# A helical minibinder against a single-stranded DNA-binding protein

The target was a single-stranded DNA-binding protein from Hyphomicrobiales. Its site combined a short helical stretch with neighbouring strands and loops, placing exposed hydrophobic side chains among charged ones.

Target sequence: MNYDHDYIPEIFTGIYLNDQLTASGTKEILLQIGSLALQTFNDAKSPQWVASFGAGIPKLRIKPAIGGPLRQAFGPDSKNWIGKRIALSVEPIEWEDQTTHEMKSGFAIKARPVADDEEASVQSLPNVTLDDDIPF

Starting binder, 88 residues: EEIDIDEIWEIFDEMLDYFMDKDEEAYNILQKFLIAMDAGDDEDFLDAFRKYLTPFMEFIERLLKENGEYTEKLKELAKKLKKLLEEA

All structures and effects on binding described here came from computation, not experiment.

Initially, binder helix 1 lay against target P64 and R71, helix 2 ran past target A65 toward the strands, and the following loop and helix 3 met target W95. Each design was made from the best so far, called the reference, and compared with it. Swaps always name binder residues.

## Helix 3 and the wider binding face

P55Y was predicted to diminish binding sharply. The proline, in helix 3, had rested against the target's terminal F136. Tyrosine might seem a natural partner for that ring, but the binder could no longer be placed reliably, leaving the cause unclear.

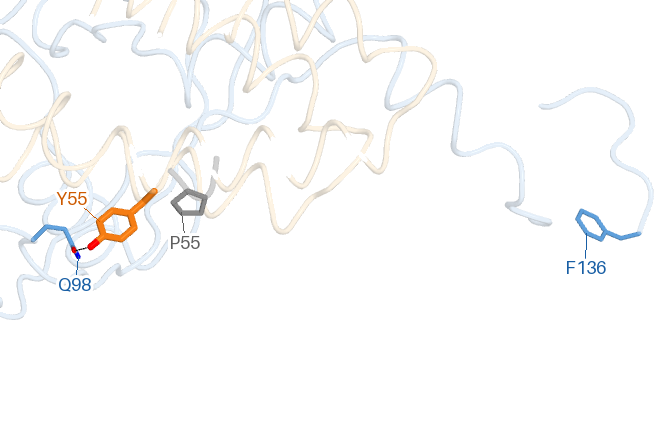
P55Y near target Q98 and F136, with the old side chain gray, the new one orange and target residues blue. Only one of the repeated predictions is pictured each time, with dashes for its possible hydrogen bonds; some don't hold up in repeat predictions, and the text doesn't count them.

W9D + Q31V + A36P + Y52K gave a far poorer predicted binder. Binder W9 had covered target Q48, R61, K63 and P64, and binder Q31 had hydrogen-bonded to the target's A65 backbone; the other two positions had contributed little contact. No dependable complex emerged, and no single swap could be blamed.

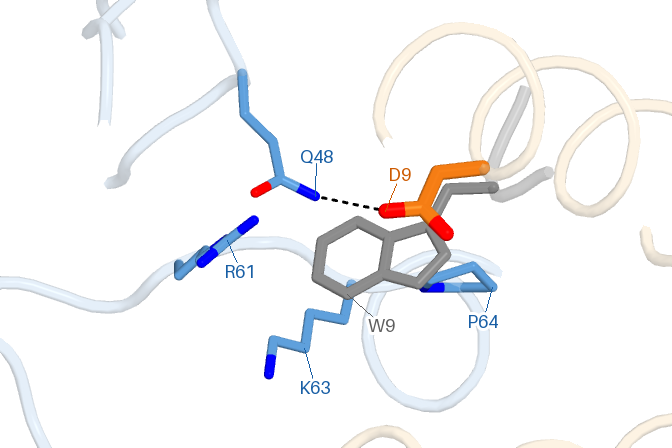
W9D beside target Q48, R61, K63 and P64.

With E2N + I5L + Q31V + A36L, computed binding went down steeply. Of the replaced residues, only Q31 had been well engaged, at target A65 and P69. Valine cannot make its side-chain hydrogen bond and suits helices less well, but the uncertain placement left any explanation tentative.

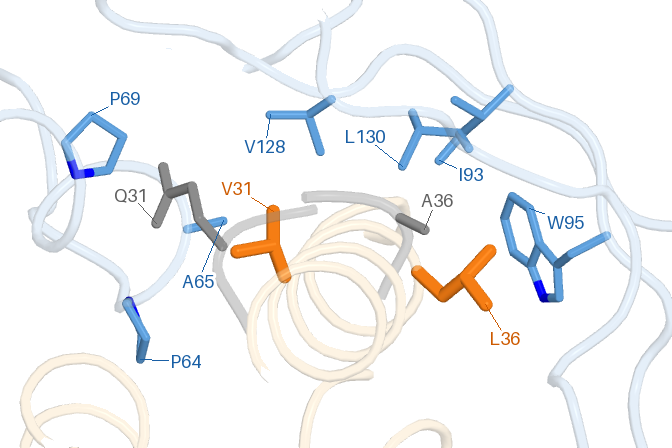
Q31V and A36L with target A65, P69, I93 and W95.

Y27F + A39I + D42H + F56Y was predicted to diminish binding greatly. Binder A39 had nestled against target I93, W95 and A108, while binder D42 formed a salt bridge with target R61. Crowding the loop or removing the charge could each have hurt, though no trustworthy structure showed which.

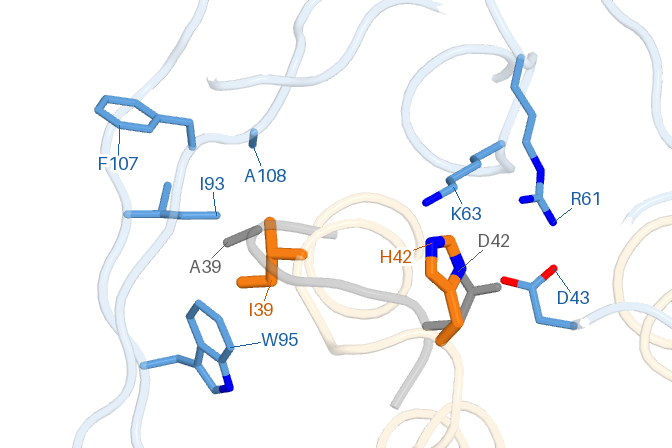
A39I and D42H among target R61, I93, W95 and A108.

## Around target P64 and A65

W9D + K51Q was predicted to boost binding and became the reference. The aspartate kept contact with target P64 and hydrogen-bonded to target Q48; an acid plausibly suited the nearby target R61 and K63. Binder Q51 touched target Q98 as the lysine had, and a like-charge approach between binder D44 and target D97 disappeared. The credit belonged to the pair, but the large tryptophan was evidently dispensable.

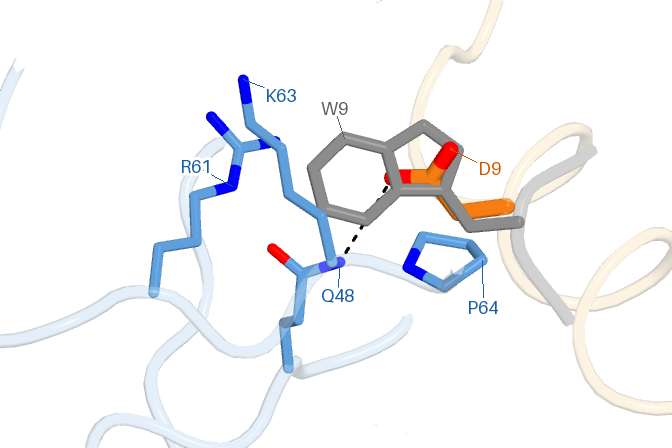
W9D with target Q48, R61, K63 and P64.

Q31L + Q51E left computed binding about level and was not kept. Leucine preserved the packing against target A65 and P69 without the hydrogen bond, suggesting that this bond was not essential. Binder position 51 shifted from target Q98 to W95, and binder Y52 gained contacts with target I93 and the E94 backbone.

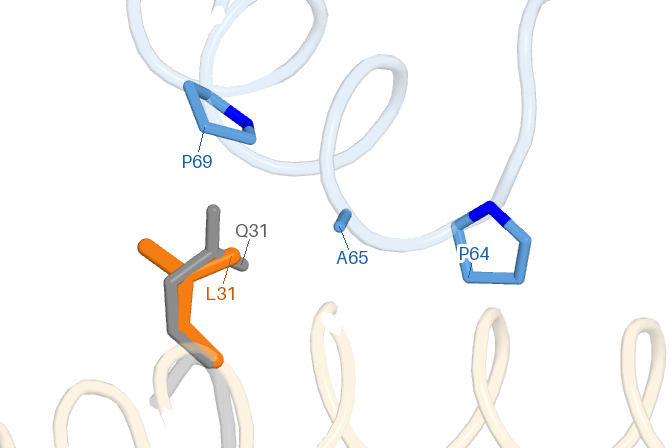
Q31L beside target P64, A65 and P69.

D13S + L34I made a much poorer predicted binder, with no settled binding mode. Serine removed the charge that had paired with target R71, while isoleucine reshaped a side chain lying on target P64 and A65. Either could have mattered.

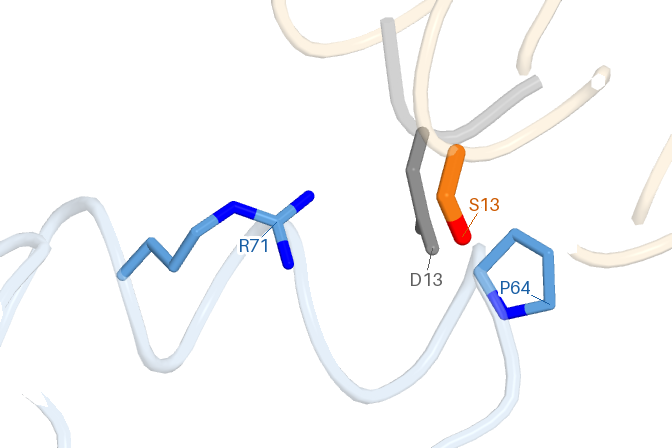
D13S near target P64 and R71.

## The end of helix 2 and the target strands

For L16W + I35V + A36V + A39Y, computed binding went far down. Binder L16 had touched target P64, binder I35 lay along target E91 and K110, and binder A39 made a backbone hydrogen bond with target F107. Such a close approach probably left little room for tyrosine, although the new complex was too uncertain to confirm it.

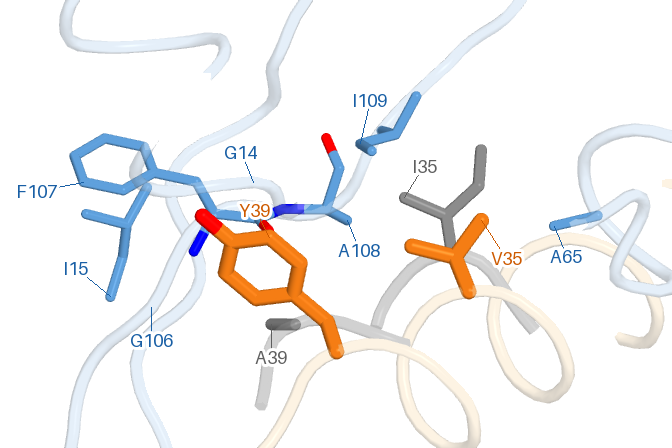
A39Y and I35V overlaid on the reference pose, near target G106, F107, A108 and I109.

I35A + A39F was predicted to diminish binding severely. Alanine shortened the side chain reaching target E91 and K110, and phenylalanine added bulk beside target I93, W95 and G106. Lost packing and crowding were both plausible, but no reliable arrangement was found.

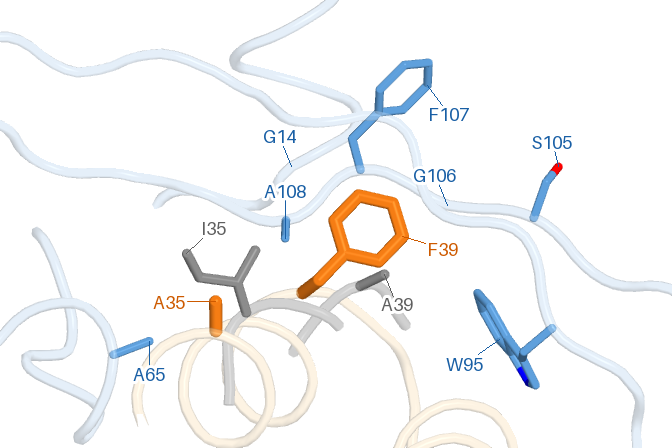
A39F and I35A overlaid on the reference pose, near target W95, G106, F107 and A108.

F12R + D47A yielded a far poorer predicted binder that could not be docked convincingly. Removing binder D47 should have eased repulsion from target D97. Any benefit was perhaps outweighed by putting a charge where binder F12 had offered target P64 a hydrophobic ring.

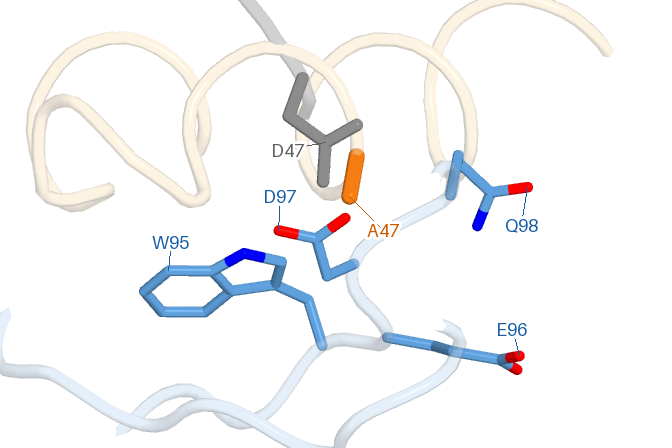
D47A overlaid on the reference pose, beside target W95, E96, D97 and Q98.

After L34S + I35V, computed binding went down heavily. Both swaps trimmed hydrophobic surface from helix 2, the first against target P64 and A65, the second against target E91 and K110. The binder's position became uncertain, consistent with this pair helping to anchor it.

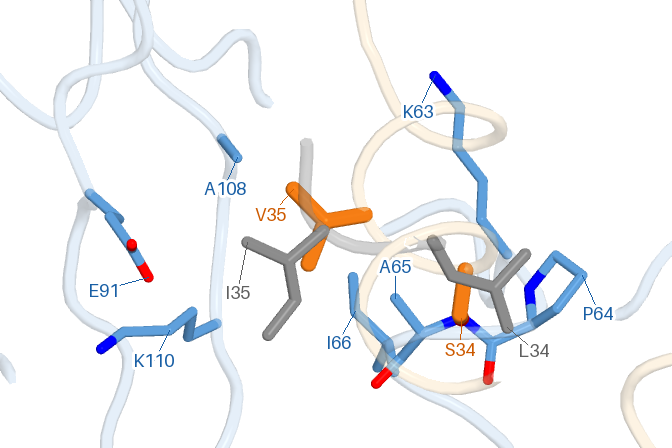
I35V and L34S overlaid on the reference pose, with target P64, A65, E91 and K110.

G40F was predicted to diminish binding strongly. The loop glycine had only grazed target W95, whereas phenylalanine lay against both target I93 and W95. Elsewhere, however, binder Y27 lost its hydrogen bond to target G68, binder M20 left target R71, and binder D6 replaced D9 at target Q48. The ring may have gained local contact by shifting the whole binder.

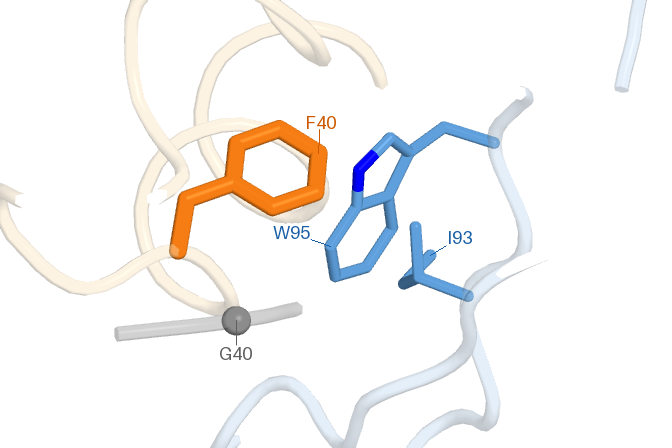
G40F beside target I93 and W95.

## The target helix and the strand edge

Y27F made an equally good predicted binder, near enough, and the reference stayed. Removing the hydroxyl traded a hydrogen bond to the target's G68 backbone for packing against target G68, P69 and Q72, apparently an even exchange.

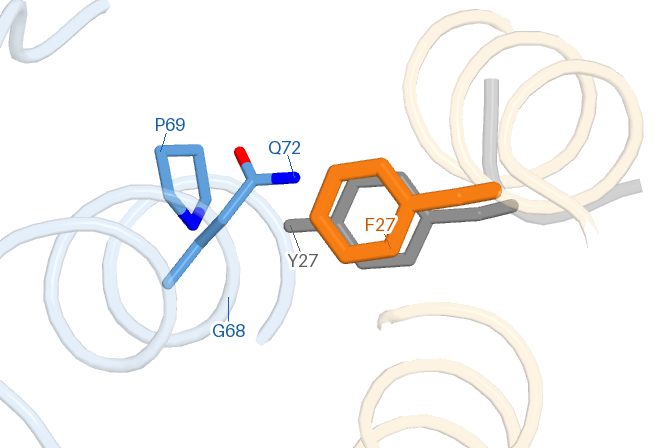
Y27F with target G68, P69 and Q72.

With D4E + D9M + L34I + A36E, computed binding went down markedly, and no credible complex remained. Methionine could not reproduce the aspartate's hydrogen bond to target Q48, and isoleucine again altered the contact with target P64 and A65. L34I had now featured in two large losses, though never alone.

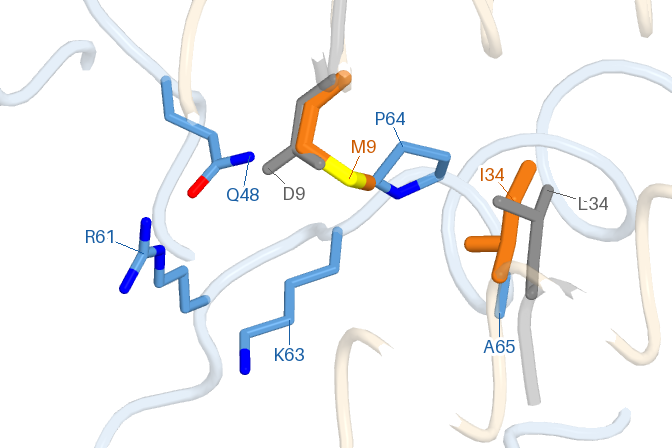
L34I and D9M overlaid on the reference pose, near target Q48, P64 and A65.

Y52K was predicted to boost binding and joined W9D + K51Q in the reference. The tyrosine had held no consistent contact, whereas lysine hydrogen-bonded to the backbone of target E94. As a lone swap it earned the credit, probably because its long, flexible side chain could bring an amine to a strand carbonyl.

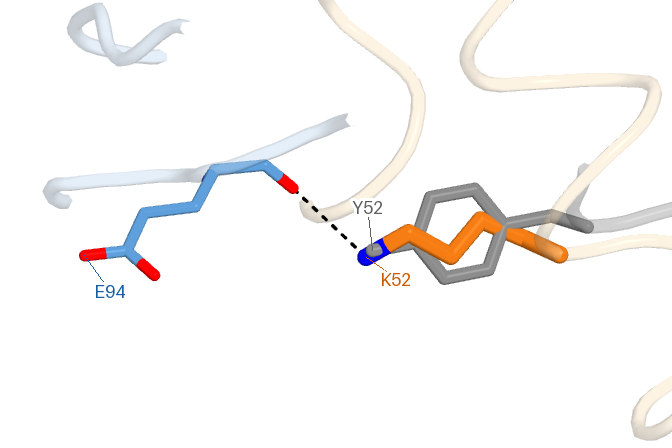
Y52K beside target E94.

Y27F + A36P + D38M + A48V gave a better predicted binder, and all four swaps were carried forward. Binder D38 had formed a salt bridge with target K63 and touched target A108; methionine spread across target K63, A65, I66, A108 and I109, a largely hydrophobic patch. Binder P36 settled onto target I93, which alanine had only brushed. Binder V48 kept the contact with target W95, and binder F27 lay against target G68 and Q72.

Hydrogen bonds to target Q48, A65 and G68 were lost, so improved nonpolar packing seemed to outweigh several polar contacts. D38M changed the contacts most, but its contribution was not isolated.

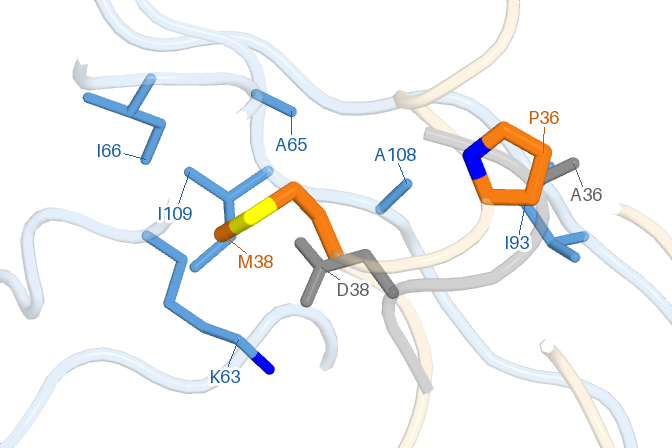
D38M and A36P among target K63, A65, I66, I93, A108 and I109.

## The flanks at target R71 and W95

I5R + F12Y + M20R + E24D made a much poorer predicted binder. Binder I5 had lain against target K45, and binder M20 against target R71 and Q72, so both arginines probably faced positive charge. Tyrosine also added a hydroxyl to the ring on target P64. Without a reliable structure, repulsion remained an inference.

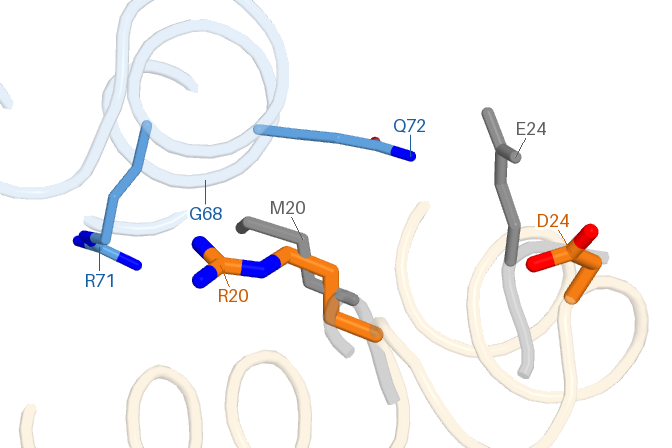
M20R and E24D near target G68, R71 and Q72.

When G40F was tried on this reference, computed binding again went far down. The ring reached target I93 and W95 as before, but binder A39 lost target W95, and binder D42 lost its links to target N42 and R61. New polar contacts with target Q48, K63 and A65 did not compensate. Losses in two backgrounds suggested that the loop needed glycine's small size or backbone freedom.

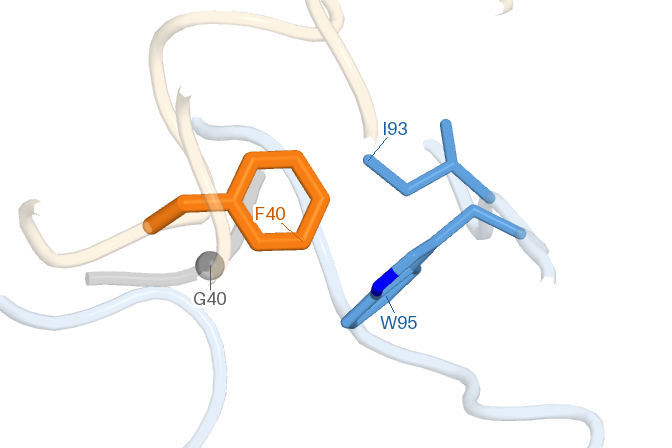
G40F with target I93 and W95.

## The interface as a whole

The best design carried W9D + Y27F + A36P + D38M + A48V + K51Q + Y52K and was a far better predicted binder than the start.

Final sequence: EEIDIDEIDEIFDEMLDYFMDKDEEAFNILQKFLIPMMAGDDEDFLDVFRQKLTPFMEFIERLLKENGEYTEKLKELAKKLKKLLEEA

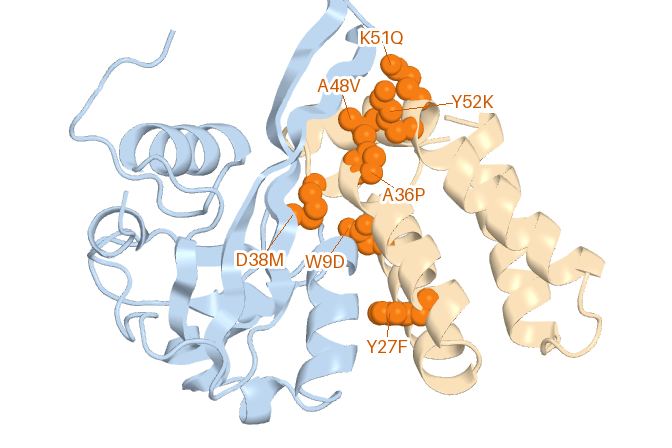
The final complex, with the target pale blue, the binder pale orange and side chains that differ from the start as orange spheres.

Three of those swaps had first appeared with Q31V in a large predicted loss. That cast suspicion on the valine and showed why one poor combination should not condemn every member.

Along the target's helical stretch, the predictions favored hydrophobic binder residues: F12 on target P64, L34 on target A65, and M38 reaching from there to target A108 and I109. Binder position 27 accepted tyrosine or phenylalanine, and position 31 glutamine or leucine. Against the strands, they favored binder I35 and P36, a compact A39–G40 loop, and K52 reaching the target's E94 backbone. Around this core, the best design kept binder acids facing target bases: D13 and D17 at target R71, D42 at target R61, and D44 at target K104.

The predictions most clearly disfavored G40F and P55Y, each tested alone. Combined swaps argued more tentatively against bulk at binder position 39, shrinking or reshaping L34 and I35, valine at 31, arginine at 12, and removing acids or adding positive charge opposite the target's basic residues.